# Shaping a minibinder against a bacterial cupin

The target is a bacterial cupin type-2 domain-containing protein, and the sequence used here may be just one domain of it. Cupins are known for their compact barrel of beta strands.

Target sequence: MKKCVDYFKEAEFLEEALNKVTHIKTEELGSDVYYFKSGQVLDFHRHKSDQIFFVLKGEGTFYLEDQDGNTEQYDVRPGFSMLAPKTVWHKLVNTGSDELIAVQVTYLPTDLEQKK

The binder is a helical miniprotein of 94 residues.

Starting binder: RLNDAQITYALSYLMYSDDPIEQSPGADEVFEAAIRDPDERRRFKRAISSLERDVRRRLDDPDLDADEAAQYRQYLRNLDRAKRELDAVDRANR

Here is the predicted structure of the unmutated complex.
Amino acid sequence: MKKCVDYFKEAEFLEEALNKVTHIKTEELGSDVYYFKSGQVLDFHRHKSDQIFFVLKGEGTFYLEDQDGNTEQYDVRPGFSMLAPKTVWHKLVNTGSDELIAVQVTYLPTDLEQKK
Amino acid sequence: RLNDAQITYALSYLMYSDDPIEQSPGADEVFEAAIRDPDERRRFKRAISSLERDVRRRLDDPDLDADEAAQYRQYLRNLDRAKRELDAVDRANR
């Protein structure tokens, strides 16, 4: 695991799906960076831990959905930070025409769950 | 007919999820279509193979650290499993 990372220099994008990479992690803190080509999707999922996302490059749309089906939607760009509260479904889409880079930080364990 | 968004969703699910594909109705629908329809199966297998090539290219990077390499190898294992299932369908159908 790295103690310092240049997300722009390390950026790698995949043609058929978003790329998710863990560069920095400790026993208690997790961080994944997501590299999206235009139109790629980090689909609805949730964790038992809160997560904070930071947009580093590009434009996206961040979605939240709670257990009752209530939804929220935010158009996001560099300088935005987004909370995915524990147990709440969240989704991030590259809705721009260029590459989207977002990093998330969370406390471990996350107990990831994909939405059915 | 499956569209590109459906295929991309299913590929992401296959690559990053530890859950069985049938626990995602959207991804399961794509995989079942590939099982039943030889044209959709060829299309989906081509998409899987394309994604595998990109991930393998990443593994050839001499600057890639061991943790990143392990992540990409896990992604390949997930994709290879799905493709082997579809190859078995081709053999069963001749």

The site follows the target's N-terminal region, from Met1 through the Leu14–Leu18 loop and the Asn19–Val21 strand to His23. It also takes in strand residues Gly39, Val41 and Asp43, and the Gln114–Lys116 tail.

All structures here are models, and whether binding goes up or down is a computed prediction that no experiment has checked. Every mutation is in the binder, and each mutant is built from the best design so far and compared with it. At the outset that is the starting binder, which the prediction cannot place reliably on the target.

## The binder's helical framework

Thr8Asn in helix 1, together with Ser24Glu in the loop before helix 2, comes out behind in the prediction. Both positions remain polar, and the second gains a negative charge. Neither parent nor mutant docks convincingly, so contacts cannot explain the difference, and the starting binder stays.

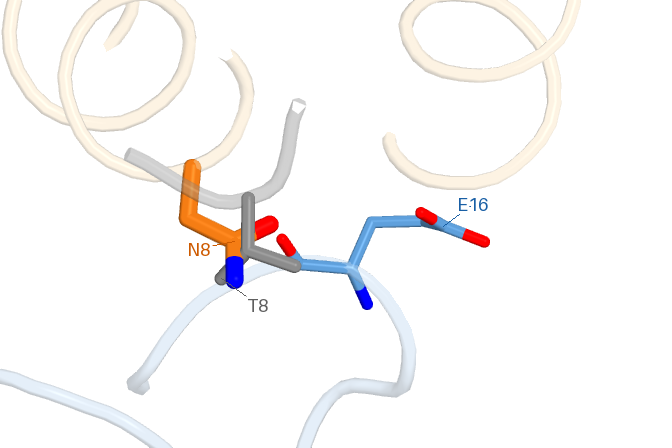
Thr8Asn is shown with target Glu16, with the old side chain in gray, the new one in orange and target residues in blue. Throughout, dashed lines are the polar contacts of just the one model drawn; the text goes by what most predictions agree on, which may be fewer bonds.

With Gln71Val in helix 4, predicted affinity falls. Valine has no side-chain hydrogen-bonding group and suits a helix less well than glutamine. Either could matter, but the binder's placement is still too uncertain to tell. Gln71 is retained.

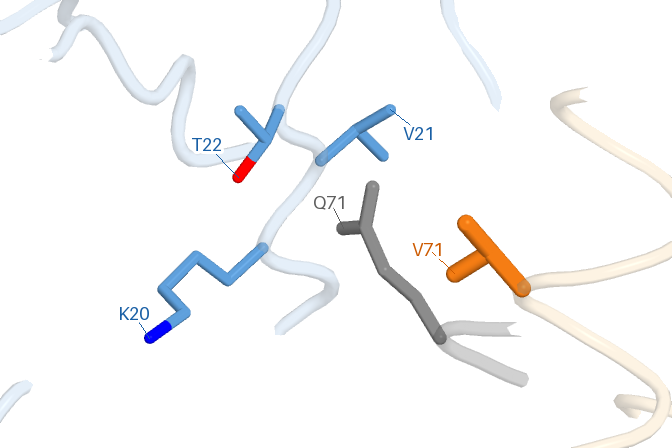
Gln71Val is shown with target Lys20, Val21 and Thr22.

Ser12Leu, in helix 1, is predicted to be damaging. A small polar side chain becomes a much larger hydrophobic one, which helps only if there is room for it. With no trustworthy complex to inspect, crowding is just a guess. The mutation is dropped.

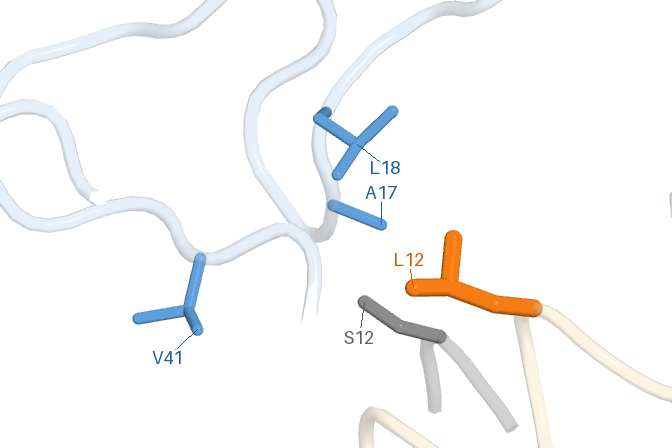
Ser12Leu is shown with target Ala17, Leu18 and Val41.

Combining Tyr9Phe in helix 1 with Leu51Met in helix 3 lowers predicted affinity. These are conservative swaps: one removes a hydroxyl from a ring, and the other trades a branched side chain for a flexible one. The binding mode remains unresolved and offers no explanation, and neither is kept.

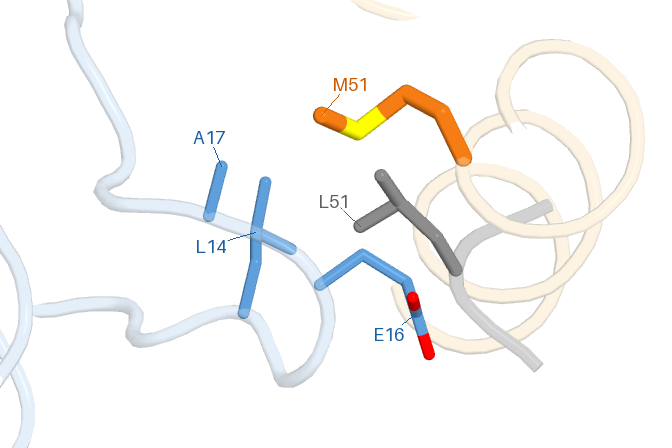
Leu51Met is shown with target Leu14, Glu16 and Ala17.

Tyr9Leu in helix 1 and Tyr75Arg in helix 4 together come out ahead in the prediction. The binder now takes up a definite position, with Leu9 resting against target Asp43, while Arg75 finds no lasting partner. Removing bulky rings may let the helices settle, and a positive charge may suit the site's acidic patches, though the two effects cannot be separated. This mutant becomes the best design so far.

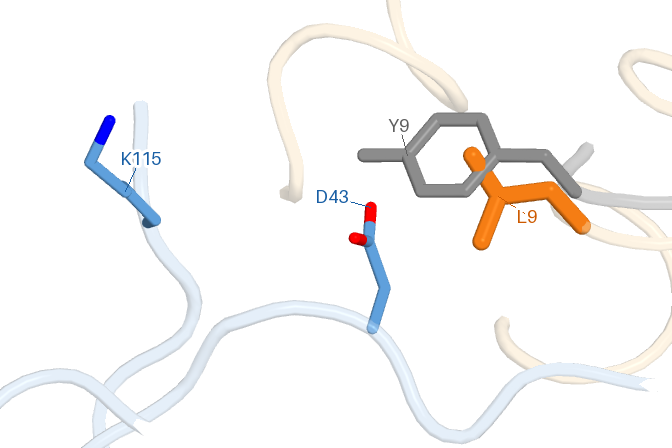
Tyr9Leu is shown with target Asp43 and Lys115.

## Helix 4 and the target's N-terminus

Predicted affinity falls sharply with Glu68Gln in helix 4. Glu68 forms a salt bridge with target Lys2 and lies against target His23, although it also sits near the like-charged target Glu10. Glutamine has almost the same shape but no charge, and with it the model no longer finds a reliable docking position. This suggests that the attraction to Lys2 outweighs any repulsion from Glu10. Glu68 stays.

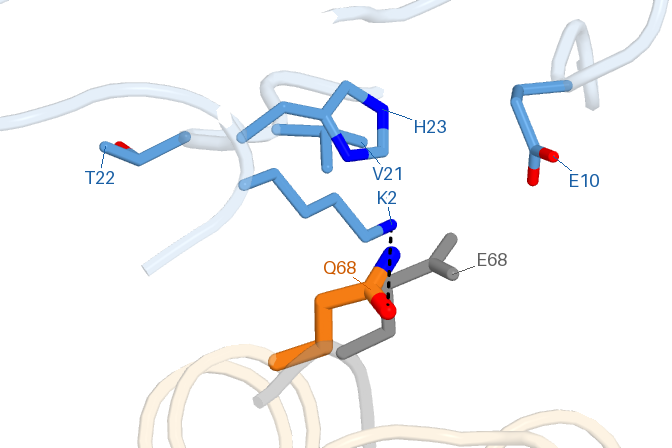
Glu68Gln is shown with target Lys2, Glu10 and His23.

Ala66Pro, at the start of helix 4, is predicted to be advantageous. Neither residue holds a contact with the target, but the neighbors shift. Binder Glu68 gains a hydrogen bond to target His23 and leans on target Val21, while binder Asp65 trades its salt bridge with target Lys2 for simple packing. Proline often fits the first turn of a helix, and its stiffness may help position Glu68. Pro66 is carried forward.

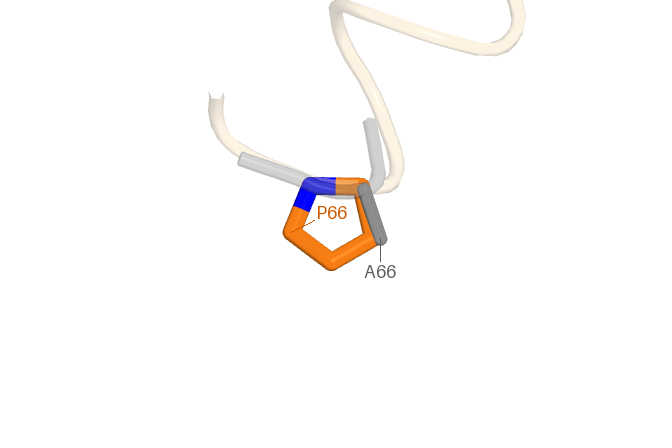
Ala66Pro is shown with no target residue near enough to draw.

The mutant with Pro25Ala in helix 2 and Glu68Tyr in helix 4 comes out far behind in the prediction. Before the change, Pro25 lies against target Lys116 and Glu68 engages target Lys2, Val21 and His23. Afterward, the binder's placement is uncertain again. Tyrosine, like glutamine, removes the charge at position 68, making it the likelier cause, although Pro25Ala is not tested separately. Both are set aside.

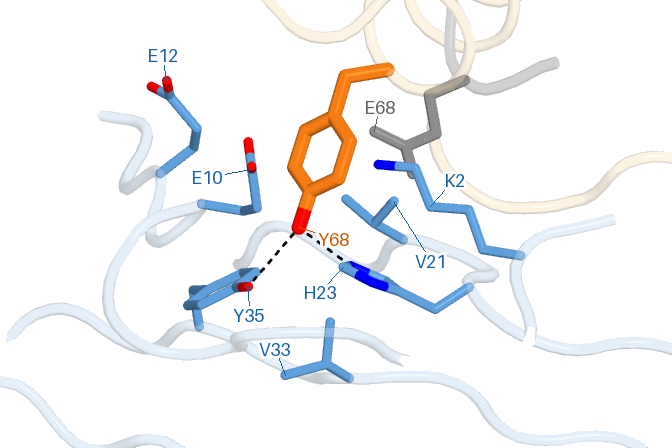
Glu68Tyr is shown with target Lys2, Glu10, Val21 and His23.

## Helix 1 along the Leu14–Leu18 loop

Predicted affinity rises with Thr8Ser in helix 1 and Ile21Asp in the following loop. Serine preserves threonine's hydrogen bond to the backbone of target Glu16, so the methyl group seems dispensable. Ile21 only grazes target Leu112 and Gln114, and Asp21 makes no regular contact, plausibly a better match for a position that is largely exposed. Elsewhere, binder Tyr16 settles against target Asn19 and binder Pro20 leaves target Leu112. The pair is kept, with the credit undivided.

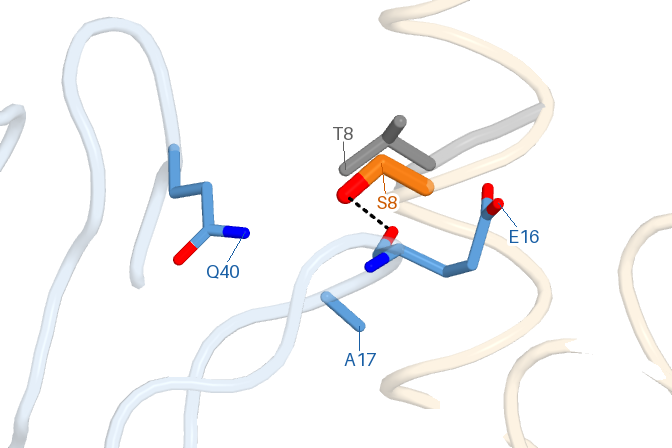
Thr8Ser is shown with target Glu16, Ala17 and Gln40.

Met15Glu in helix 1, paired with Arg75Asn in helix 4, is predicted to be severely damaging. Met15 brushes target Leu14, Ala17 and Leu18, and by this stage Arg75 hydrogen-bonds to target Asn19 and the backbone of target Lys20. The mutant has no dependable docking position. A carboxylate probably sits poorly beside that hydrophobic patch, and asparagine may be too short to reach arginine's partners. Either could be responsible, and neither goes forward.

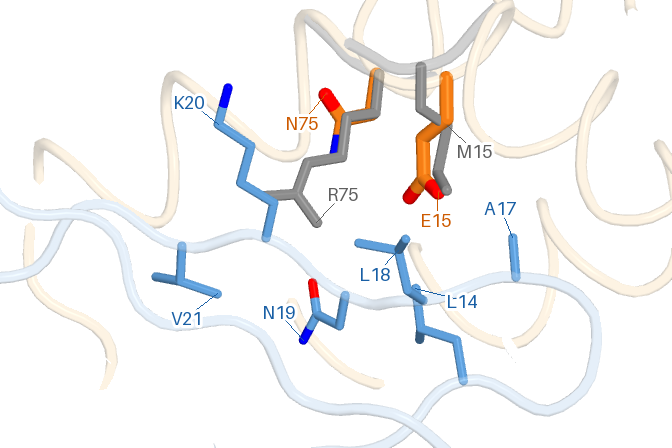
Met15Glu and Arg75Asn are shown on the earlier design's pose, with target Leu14, Ala17, Leu18, Asn19 and Lys20.

Ser12Ala in helix 1 leaves predicted affinity about where it was. Serine makes only glancing contact with target Ala17 and Leu18, whereas alanine sits more closely against Leu18. The hydroxyl appears unnecessary, but the closer fit brings no clear benefit, so Ser12 remains.

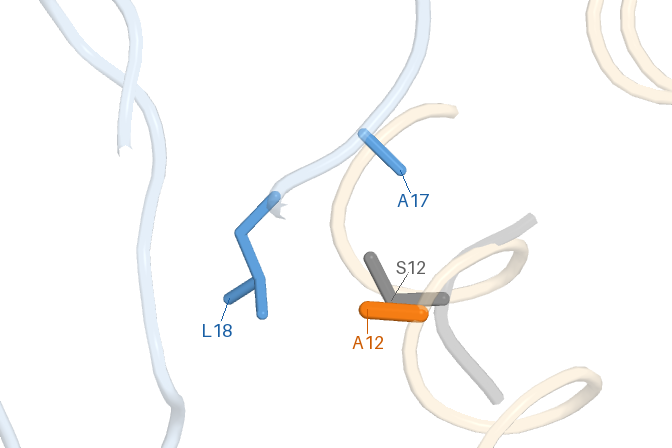
Ser12Ala is shown with target Ala17 and Leu18.

## The target's tail and acidic patches

Leu9Lys in helix 1 with Pro25Ser in helix 2 is predicted to be tolerated, with little change either way. Lysine keeps leucine's contact with target Asp43 and adds a salt bridge, while serine takes proline's place against target Lys116. Surface salt bridges often yield little because both charges are already well served by water, which may be the case here. The best design so far is unchanged.

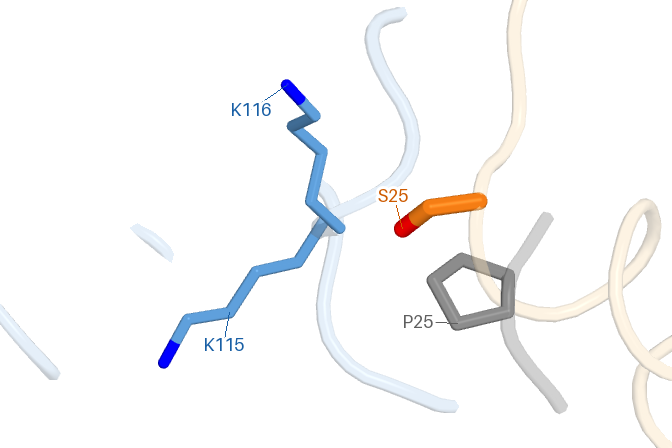
Pro25Ser is shown with target Lys115 and Lys116.

Pro25Ala in helix 2 and Ser50Arg in helix 3 come out ahead in the prediction. Ser50 touches and hydrogen-bonds to target Glu16, and arginine keeps the contact while turning the bond into a salt bridge. Ala25 stays against target Lys116 and adds a backbone-to-backbone hydrogen bond with target Lys115, perhaps helped by the amide hydrogen that proline lacks. Binder Gln23 also reaches Lys116.

Both mutations are carried forward, and either may supply the gain. The result also strengthens the suspicion that Glu68Tyr caused the earlier drop involving Pro25Ala.

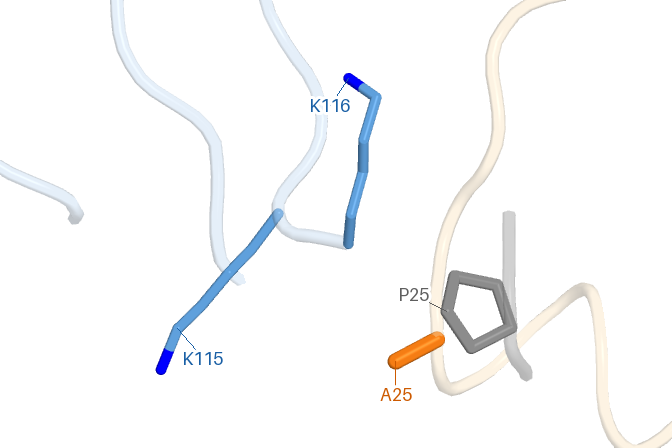
Pro25Ala is shown with target Lys115 and Lys116.

## The center of the site and its flanks

With Asp54Phe in helix 3 and Tyr72Leu in helix 4, predicted affinity falls steeply. Asp54 only skims target Leu14 and Glu15, whereas phenylalanine presses against target Glu12 and Leu14. Leu72, however, loses tyrosine's hydrogen bond to target Asn19 and finds nothing to replace it.

Binder Leu51 also leaves target Leu14, and binder Gln23 and Ala25 leave target Lys116. New contacts, including a salt bridge from binder Arg57 to target Glu12, evidently do not compensate. The ring may displace its neighbors, or the lost hydrogen bond may be decisive. Both mutations are discarded.

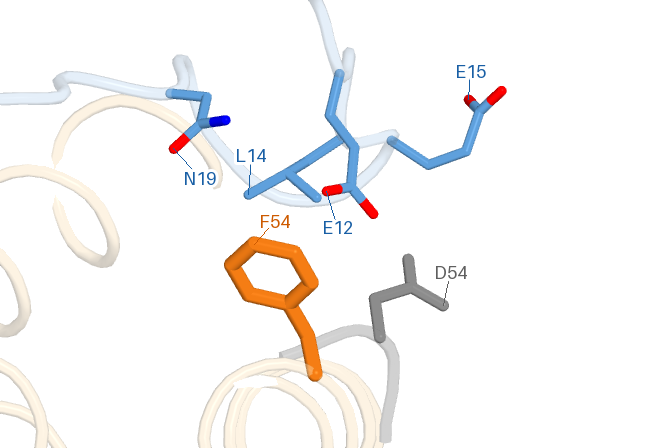
Asp54Phe is shown with target Glu12, Leu14, Glu15 and Asn19.

Ser12Thr in helix 1 plus Arg75Gln in helix 4 comes out behind in the prediction. Threonine fits more closely against target Leu18 than serine does, but glutamine merely grazes target Lys20, whose backbone arginine hydrogen-bonds to. Binder Arg58 moves in on target Leu14 and Asn19, while binder Leu51 and Tyr72 lose their respective holds on those residues. The shorter side chain at 75 is a plausible cause, although extra bulk at 12 could contribute. Neither change is kept.

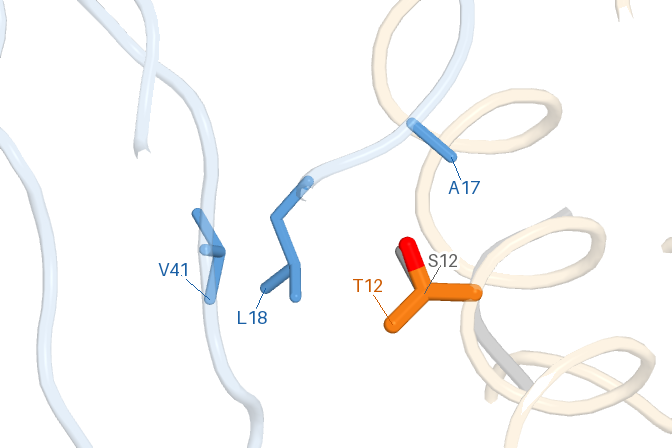
Ser12Thr is shown with target Ala17, Leu18 and Val41.

Ala5Gln in helix 1, alongside Leu64Phe in the loop before helix 4, raises predicted affinity. Alanine makes no consistent contact, while the longer glutamine hydrogen-bonds to the backbone of target Gly39. Position 64 stays clear of the target with either side chain, so any effect there is probably within the binder.

Some contacts fade: binder Tyr16 with target Leu18, binder Glu22 with the backbone of target Gln114, and binder Gln23 with target Lys116. The new hydrogen bond is an appealing explanation, but it is not isolated. Both mutations join the best design so far.

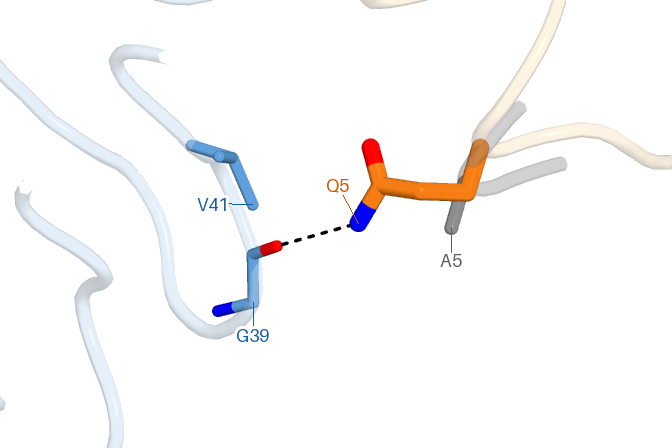
Ala5Gln is shown with target Gly39 and Val41.

Ala25Ile in helix 2 makes no appreciable difference to the prediction. Both side chains rest against target Lys116. A lysine at the very end of a chain is probably too mobile and exposed to reward extra hydrophobic bulk. Ala25 stays.

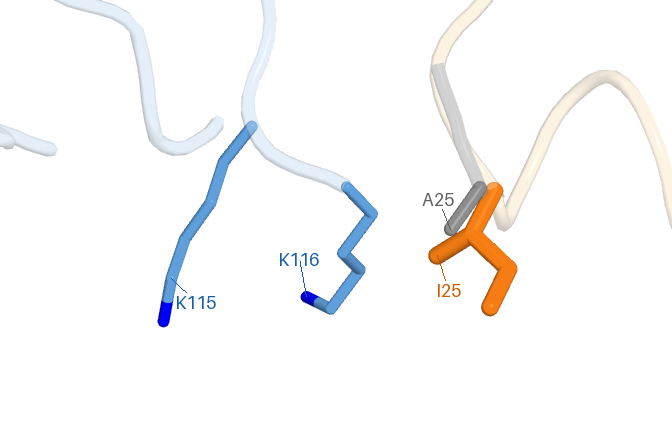
Ala25Ile is shown with target Lys115 and Lys116.

## Helices 3 and 4 opposite Glu16 and Lys2

Arg50Ser in helix 3 with Glu68Tyr in helix 4 is predicted to be strongly damaging. Serine still touches target Glu16, but a neutral hydrogen bond replaces the salt bridge. Tyrosine lies against target Lys2, Val21 and His23 and keeps the hydrogen bond to His23, yet cannot pair with the lysine's charge.

Binder Asp65 picks up a salt bridge to Lys2 and binder Leu11 meets Glu16, while binder Asp67 lets go of target Met1. These replacements appear to be poor substitutes for the original charge pairs, and the mutant is not kept.

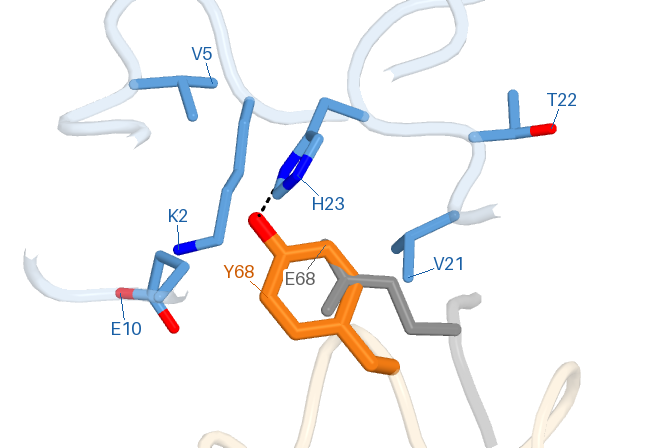
Glu68Tyr is shown with target Lys2, Val21 and His23.

Ala47Glu in helix 3 and Glu68Asp in helix 4 come out far behind in the prediction. Ala47 lightly touches target Glu16, so glutamate puts one negative charge beside another, and binder Asp54 ends up near Glu16 too. Asp68 keeps the salt bridge to target Lys2 and the hydrogen bond to target His23, and remains near target Glu10, but loses glutamate's packing against target Val21 and His23.

Again, binder Asp65 pairs with Lys2 and binder Asp67 leaves target Met1. Repulsion, shorter reach or both could account for the drop, and neither mutation is adopted.

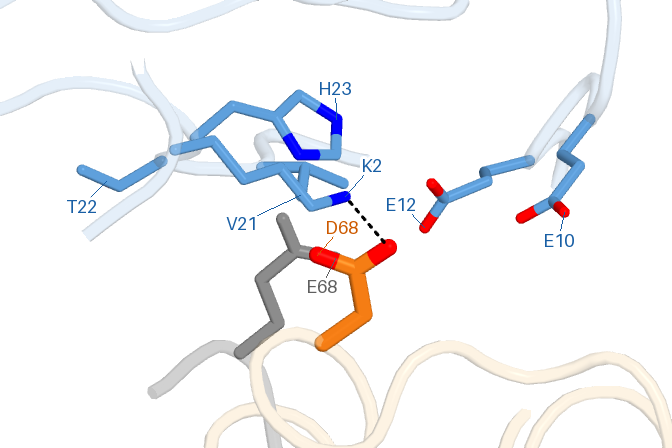
Glu68Asp is shown with target Lys2, Glu10, Val21 and His23.

## The assembled interface

The best design overall is the one reached with Ala5Gln and Leu64Phe. It also carries Thr8Ser, Tyr9Leu, Ile21Asp, Pro25Ala, Ser50Arg, Ala66Pro and Tyr75Arg. It comes out far ahead of the start in the prediction, and its interface is modelled with confidence.

Final binder: RLNDQQISLALSYLMYSDDPDEQSAGADEVFEAAIRDPDERRRFKRAISRLERDVRRRLDDPDFDPDEAAQYRQRLRNLDRAKRELDAVDRANR

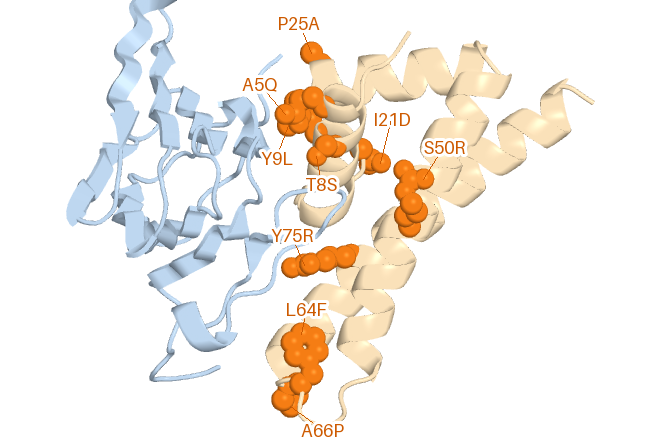
The whole final complex is shown with the target in pale blue, the binder in pale orange and side chains that differ from the start as orange spheres.

## What this target wants from a binder

The predictions most clearly favor glutamate at binder position 68, where it pairs with target Lys2 and fits against target Val21 and His23. Every mutant that replaces it falls far behind, though only glutamine is tested alone. Proline at 66 appears to support this arrangement.

Along the target's Asn19–Thr22 stretch, the favored design uses long hydrogen-bonding side chains: binder Tyr16, Gln71, Tyr72 and Arg75. Several bond to the target's backbone, as do binder Gln5 and Ser8 at target Gly39 and Glu16. Binder Arg50 and Arg58 meet target Glu16 and Glu12 with positive charge, while binder Met15 and Leu51 give target Leu14 hydrophobic company. These assignments rest largely on paired mutations or modelled contacts alone.

There is more freedom at binder position 25, which accepts varied side chains, and at 9, where leucine and lysine both appear workable. Position 12 seems best kept small.

The predictions argue against neutralizing position 68 and, less firmly, against shortening 68 or 75, removing the tyrosine at 72, adding a ring at 54, or placing acids at 15 and 47, beside the target's hydrophobic patch and Glu16. They favor preserving well-placed charge pairs and backbone hydrogen bonds over simply adding contact.